A phenylalanine on a helix, surrounded by aliphatic and acidic side chains, marks the site addressed here on a DUF7708 domain-containing protein from Colletotrichum. The binder is an 88-residue helical minibinder. All structures and outcomes below are model predictions, untested by experiment.

Target sequence: MNPSSQSNAGFQRAATKFKQSISKTLWDQFACDSNSLSSLNIEIKAIQKSHGEKGSLRNMARLGKFIEAMSQFGKVIEVFVNASEFVCFVWGPMKFLLGVAKTHLDTFDKLLDAYDQIGSAIPGHLLHKDMFREHQNLKVILEDYYSDVLQFHAEALKVLGRSR

Starting binder sequence: EEADFESREEFFAILEALARLAKKYDPELFYRFERLEFRFYLFYFFLELAEDRGDPDGPADLYRLLHELEDEFERLLDELERKVRRRR

This is the structural model for those sequences.
């Protein structure tokens, strides 16, 4: 055991807390990573087409900052962890939530605005290669951001799940 | 108690002002204030969503989150006060 060199402990703690916050069925669905970003993009296009056919086209550009930020996040954390094991809990829940919300346009707009704010809040200047040379707090900042995104997903799943 | 703030907008303006003050003293403290502002935004997003859906279970989870955010806000204010005092 290498406690002083355990590089994925913070990311794993966030993922474990997320697992404990959602149903086993949902966790198993999200943990099964089969091109989850590609699958998300396909779903986004399908939603846009469906809304267009019903005359209720929504501005989906509000997702762009978040998708770009989390794609770069995945590349950056690869230094510490196998990114695919962790970003699946970003892409999978996002796809699920968009799919659940797509028939409720007011909720859908609020969800899009939330992702726009989340993507705008990420410290983008910390997600490029120059920051690798100043690593003192980078891992902690990335772990904090990941934890916040997962907390958002867990709470959104509770609200939109309506199991009661 | 949030009765001192006229509106949500006023509260966020205060958070932004505190972040700008913190930036003068400590880049890490600036980051923590920025993150706190973001987390409060998410709290209000879920509050609105719960109100719109009429979810009776939503308030309990949100009260827990709010207490966590208030505790962090108090910690950051204490740290900022210490850093300002050291600069005299």

The binder initially engages through helix 2. Its Leu42, Phe45 and Phe46 gather around that phenylalanine, target Phe152, while its Arg35 forms salt bridges with target Asp144 and Asp148. Every mutation is in the binder, and each trial is compared with the parent sequence, meaning the best design up to that point.

In trial 1, predicted binding after p.Leu42Met, in the middle of helix 2, is far better than that of the parent sequence. Leucine lies against target Ile118 and Phe152, whereas methionine keeps Phe152 and exchanges Ile118 for Gln151. The binder shifts, bringing its Phe38 onto target Val149 and its Phe46 onto Val159, among other changes. A flexible, unbranched side chain may allow a better seating. Met42 is carried forward.

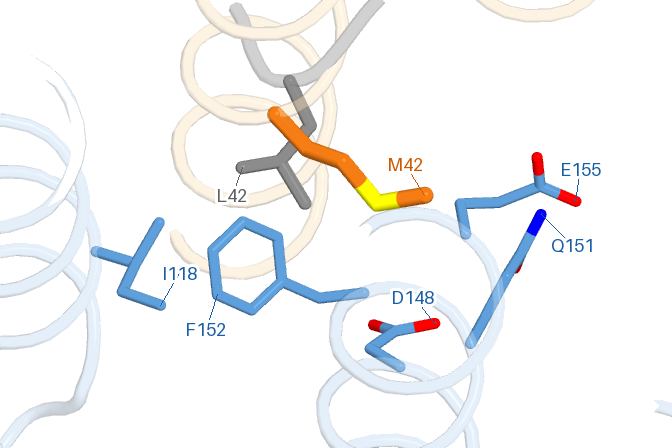
The p.Leu42Met site near target Ile118, Gln151 and Phe152, with the old side chain in gray, the new one in orange and target residues in blue. Dashes in these pictures mark polar contacts in a single prediction; a bond that most other predictions lack is treated as absent in the text.

Trial 2 combines p.Phe46Leu in helix 2 with p.Gly58Lys and p.Leu62Tyr in helix 3, yielding a binder predicted to be tighter. Leu46 retains target Phe152, Glu155 and Ala156 but gives up Val159. Helix 3 now joins the interface: Lys58 forms a salt bridge with target Glu155, despite the like charge of target Lys158 nearby, and Tyr62 hydrogen-bonds to Glu155 and rests on Val159. Binder Arg39 also engages target Asp148 and Gln151. The individual contributions are unresolved, and all three mutations enter the parent sequence.

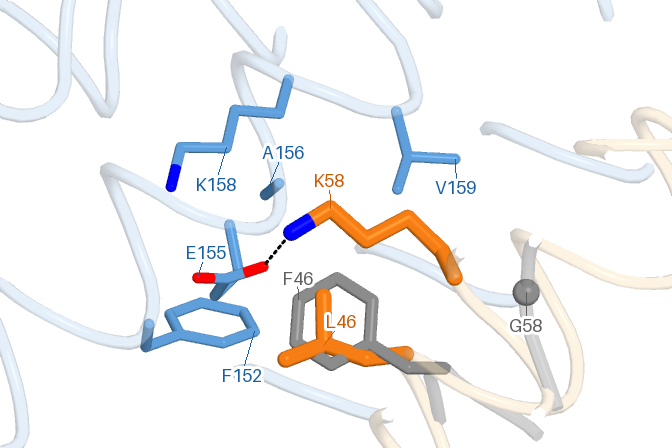
The p.Phe46Leu and p.Gly58Lys sites with target Phe152, Glu155, Lys158 and Val159.

If p.Glu28Asp, p.Arg35Leu and p.Leu46Pro are made in helix 2, as in trial 3, binding is likely to be far poorer. No reliable bound arrangement emerges. Leucine cannot reproduce the salt bridges of Arg35 to target Asp144 and Asp148, and proline may distort the helix where it meets target Phe152. Either could matter more than shortening Glu28, which only grazes target Asn137. The set is discarded.

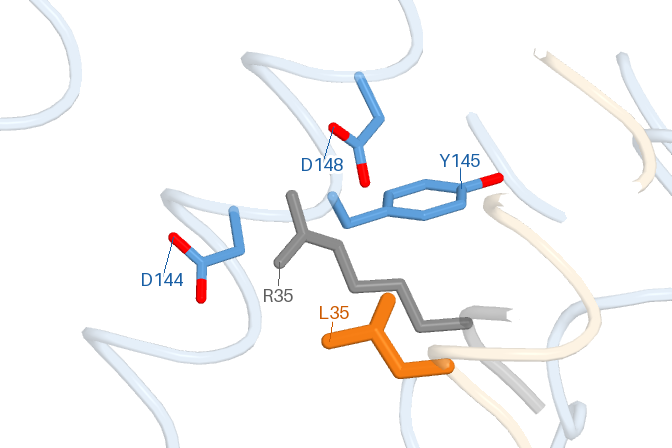
The p.Arg35Leu site with target Asp144, Tyr145 and Asp148.

In trial 4, the helix 2 mutations p.Glu28Asp, p.Glu48Ala and p.Leu49Ala are together classed as affinity-neutral in the model. Asp28 gains a hydrogen bond to target Asn137, Ala48 loses the salt bridge to Lys110, and Ala49 only brushes Val159 and Leu160, which leucine covers. Either these peripheral contacts contribute little, or gains such as binder Phe45 reaching Leu160 offset their loss. The parent sequence stands.

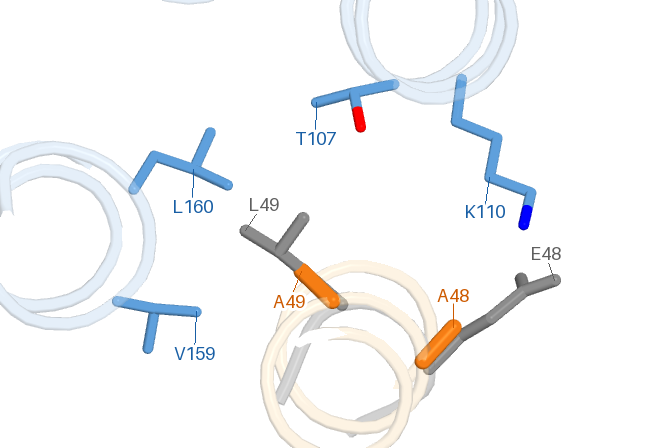
The p.Leu49Ala and p.Glu48Ala sites with target Lys110, Val159 and Leu160.

Trial 5, p.Leu46Ile, amounts to a large downgrade in predicted binding. Isoleucine meets the same target residues as leucine, Phe152, Glu155 and Ala156, so the local contacts do not explain the result. Branching next to the backbone may suit the helix or this close fit less well, and elsewhere binder Arg39 loses its hydrogen bond to target Gln151. Leu46 stays.

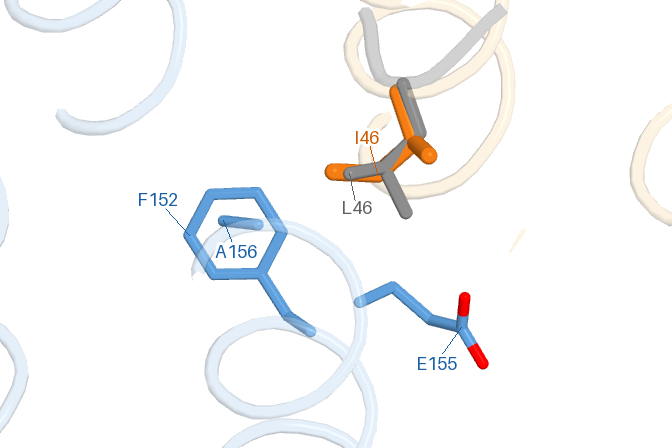
The p.Leu46Ile site with target Phe152, Glu155 and Ala156.

In trial 6, modelled binding after p.Tyr31Phe, p.Arg35Phe and p.Glu48Tyr, all in helix 2, is far worse than that of the parent sequence. Phe31 keeps target Ile141 and trades Leu126 for Pro123 and Met131. Phe35 lies on Ile141 and Tyr145 instead of pairing with Asp144 and Asp148, and Tyr48 touches Lys110 without a salt bridge. Aromatic packing appears not to replace the charge pairs, though no mutation is isolated. None is kept.

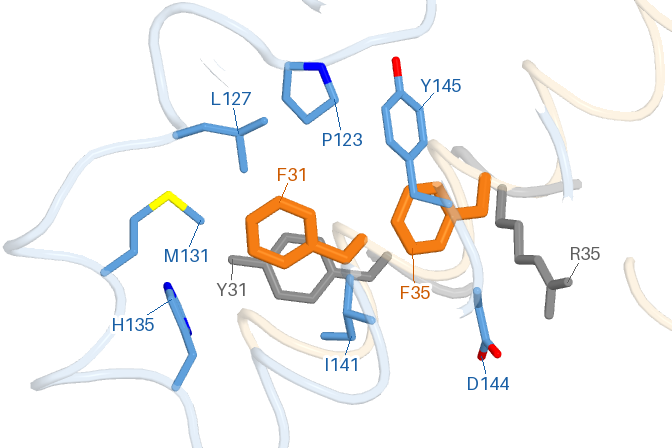
The p.Tyr31Phe and p.Arg35Phe sites with target Pro123, Met131, Ile141, Asp144 and Tyr145.

Applied in trial 7, p.Phe30Asn yields a binder predicted to be about equivalent to the parent sequence. The phenylalanine, early in helix 2, rests on target Pro123 and His125, whereas the smaller, polar asparagine has no persistent partner. This edge of the site seems to contribute little. Without a gain, Phe30 remains.

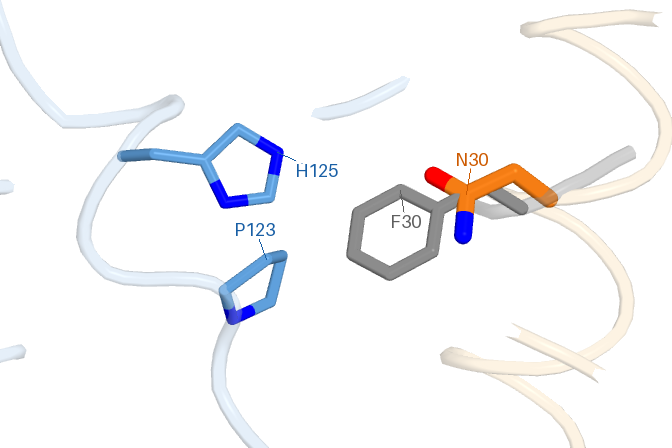
The p.Phe30Asn site with target Pro123 and His125.

If p.Lys58Ile is made in helix 3, as in trial 8, binding is expected to be poorer. Isoleucine lies against target Lys158, Val159 and Arg162 but cannot form the salt bridge to Glu155. That charge pair appears to be worth more than the new packing, even with the like charge of target Lys158 close by. Binder Lys58 is retained.

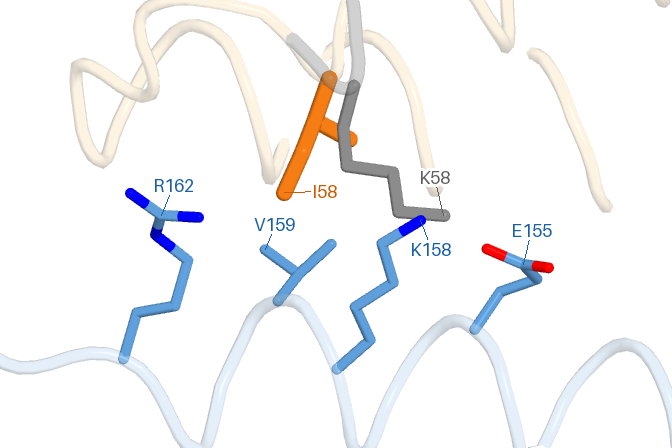
The p.Lys58Ile site with target Glu155, Lys158, Val159 and Arg162.

Trial 9, p.Met42Phe, is classed as affinity-reducing in the prediction. The ring keeps target Phe152 and reaches Ile118 and Asp148, but leaves Gln151, while binder Glu48 loses its packing against target Lys110. A rigid ring, like the branched leucine before it, may adapt to this central position less readily than methionine. Met42 stays.

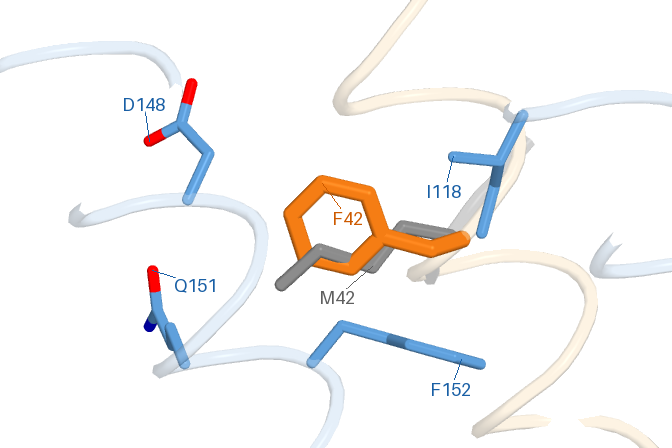
The p.Met42Phe site with target Ile118, Asp148, Gln151 and Phe152.

In trial 10, p.Glu34Asp, p.Phe45Met and p.Glu48Asp in helix 2 amount to a neutral change in computed binding. The shortened acids at positions 34 and 48 only skim their respective target partners, Pro123 and Lys110. Met45 keeps Ala114 and adds Gln117, but releases Lys110, Leu111 and Phe152. This flank appears tolerant, perhaps helped by new contacts such as binder Tyr41 on target Ala121. The parent sequence is unchanged.

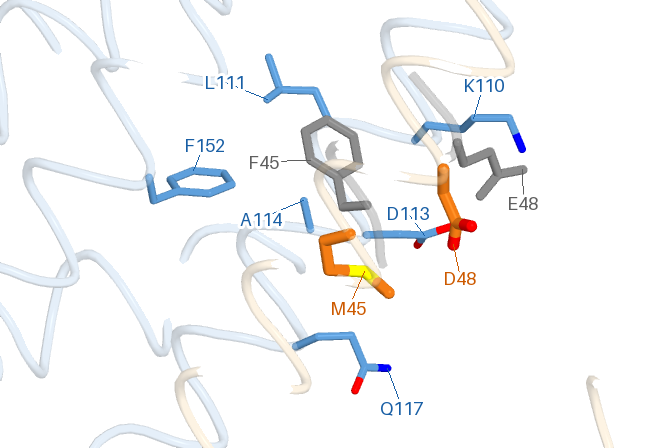
The p.Phe45Met and p.Glu48Asp sites with target Lys110, Ala114, Gln117 and Phe152.

In trial 11, predicted binding after p.Phe30Ala, p.Arg39Glu and p.Met42Tyr in helix 2 is far worse than that of the parent sequence. The model finds no convincing complex. Glu39 would put a negative charge where arginine pairs with target Asp148, and Tyr42 would introduce a ring beside Phe152, as in trial 9. Both are likelier causes than the loss of binder Phe30, which trial 7 tolerates. All three are dropped.

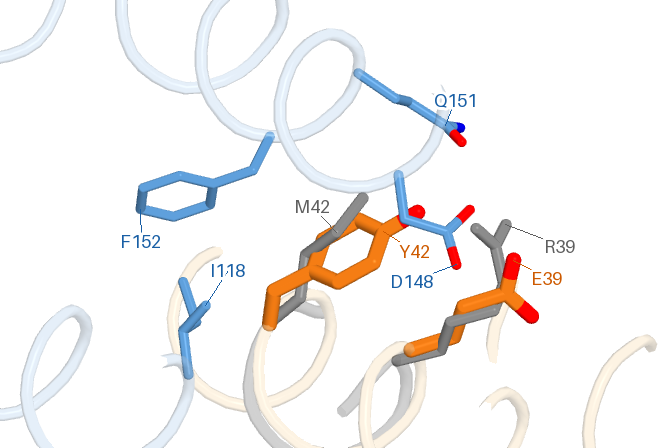
The p.Met42Tyr and p.Arg39Glu sites with target Asp148, Gln151 and Phe152.

Applied in trial 12, p.Phe11Leu in helix 1 yields a looser binder in the model. Neither side chain makes lasting contact with the target, so direct contacts offer no explanation. The smaller residue may alter the binder's own packing and thereby the presentation of helix 2, where Glu37 leaves target Ala121. Phe11 is retained.

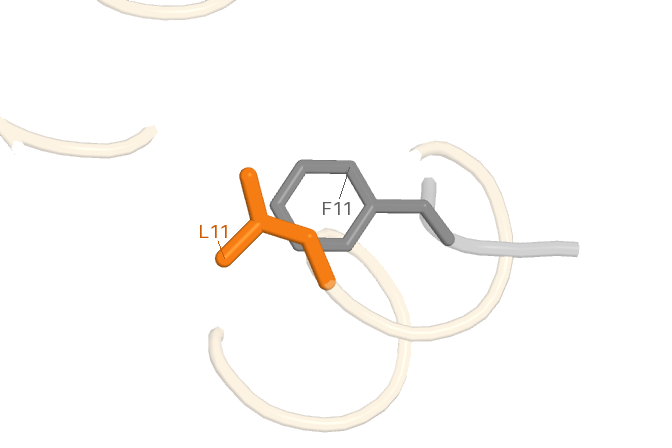
The p.Phe11Leu site, with no target residue close enough to be drawn.

If p.Arg39Lys and p.Leu46Tyr in helix 2 are made with p.Lys58Val in helix 3, as in trial 13, binding is likely to be far poorer. Lys39 only grazes target Asp148, losing the salt bridge and the hydrogen bond to Gln151. Tyr46 leaves Phe152 and Ala156 and barely reaches Glu155, and Val58 has no stable partner. With several anchors weakened at once, the cause cannot be assigned. The set is rejected.

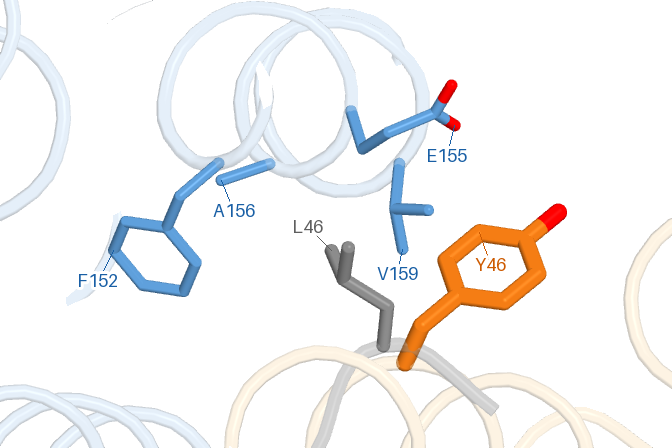
The p.Leu46Tyr site with target Phe152, Glu155, Ala156 and Val159.

In trial 14, p.Arg35Lys and p.Glu37Trp in helix 2, with p.Tyr62His in helix 3, are classed as strongly affinity-reducing in the prediction. Lys35 keeps the salt bridge to target Asp148 but not that to Asp144. Trp37 adds Gln117 to its Ala121 contact, while binder Phe38 loses target Ala121 and Ile122. His62 no longer holds Glu155 or Val159. Reduced polar anchoring and crowding by tryptophan are both plausible causes. None is carried forward.

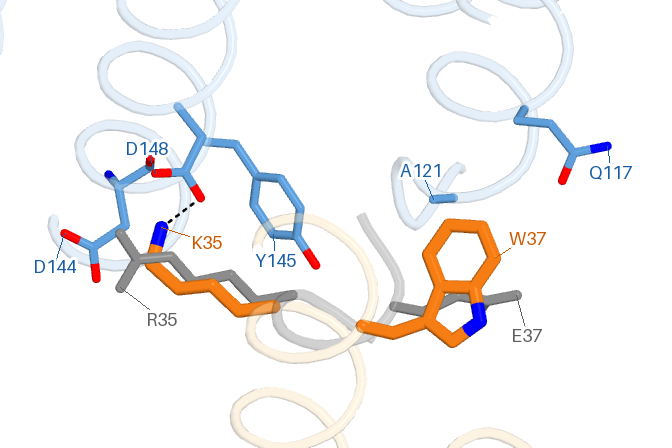
The p.Arg35Lys and p.Glu37Trp sites with target Gln117, Ala121, Asp144 and Asp148.

Trial 15, p.Leu46Asn, represents a large downgrade in expected binding. Asparagine makes only glancing contact with target Phe152, Glu155 and Ala156, and binder Ala50 and Tyr62 both lose target Val159. A polar amide probably suits this largely nonpolar patch poorly. Together with trial 5, this suggests that both shape and hydrophobicity matter here. Leu46 stays.

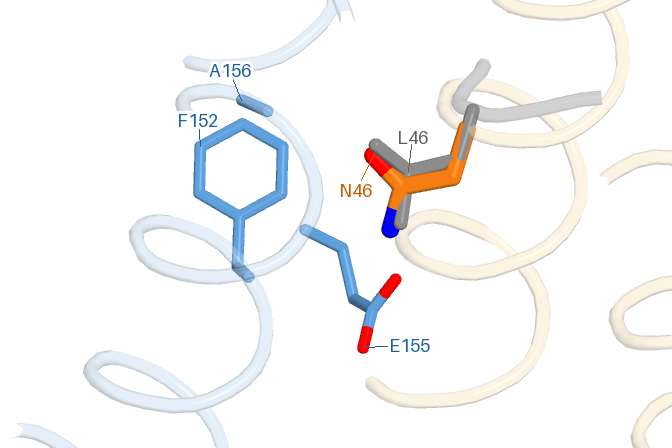
The p.Leu46Asn site with target Phe152, Glu155 and Ala156.

In trial 16, predicted binding after p.Leu49Gln, late in helix 2, is on par with that of the parent sequence. Glutamine keeps target Leu160 but not Val159, and binder Asp52 loses its salt bridge to target Lys110. As in trial 4, binder Phe45 reaches Leu160 and may compensate at this rim position. Leu49 remains.

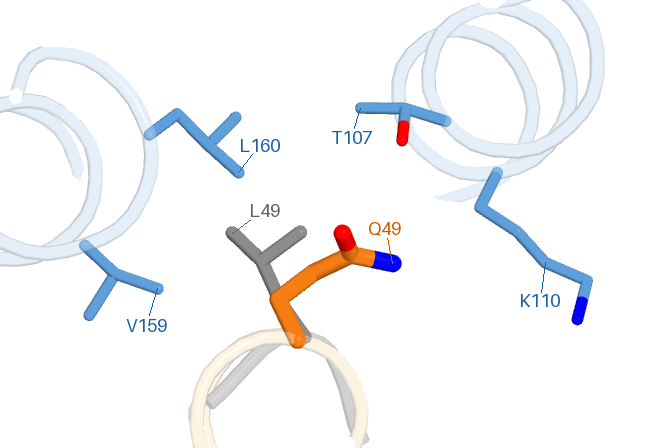
The p.Leu49Gln site with target Lys110, Val159 and Leu160.

The best design overall comes from trial 2 and carries p.Leu42Met, p.Phe46Leu, p.Gly58Lys and p.Leu62Tyr. Its interface is modelled with confidence, and it is predicted to bind far better than the starting design.

Final binder sequence: EEADFESREEFFAILEALARLAKKYDPELFYRFERLEFRFYMFYFLLELAEDRGDPDKPADYYRLLHELEDEFERLLDELERKVRRRR

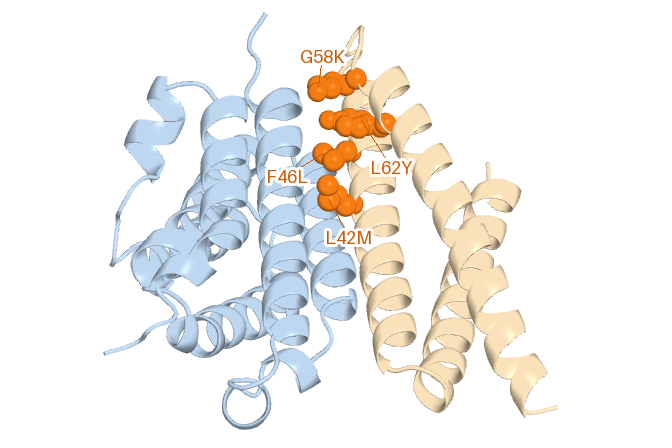
The whole final complex, with the target in pale blue, the binder in pale orange and side chains that differ from the start as orange spheres.

Against this target, the predictions favor a closely fitted nonpolar center around target Phe152, with flexible methionine at binder position 42 and leucine at 46. Binder Phe38 extends this center over target Ile118, Ala121 and Val149, although it is never varied. Around it, the predictions favor positive charge facing the target's acids: lysine at 58 for Glu155, and arginines at 35 and 39 for Asp144 and Asp148. Tyrosine at 62 adds a hydrogen bond to Glu155, but the evidence for positions 35, 39 and 62 comes only from combined mutations.

Binder positions 30 and 49 accept polar replacements, and 28, 34, 45 and 48 tolerate the combinations tried, all without predicted gain. The predictions argue against an aromatic ring at 42, isoleucine or asparagine at 46, and trading the salt bridges to the target's acids for hydrophobic contact. They also favor keeping Phe11, although it lies outside the interface.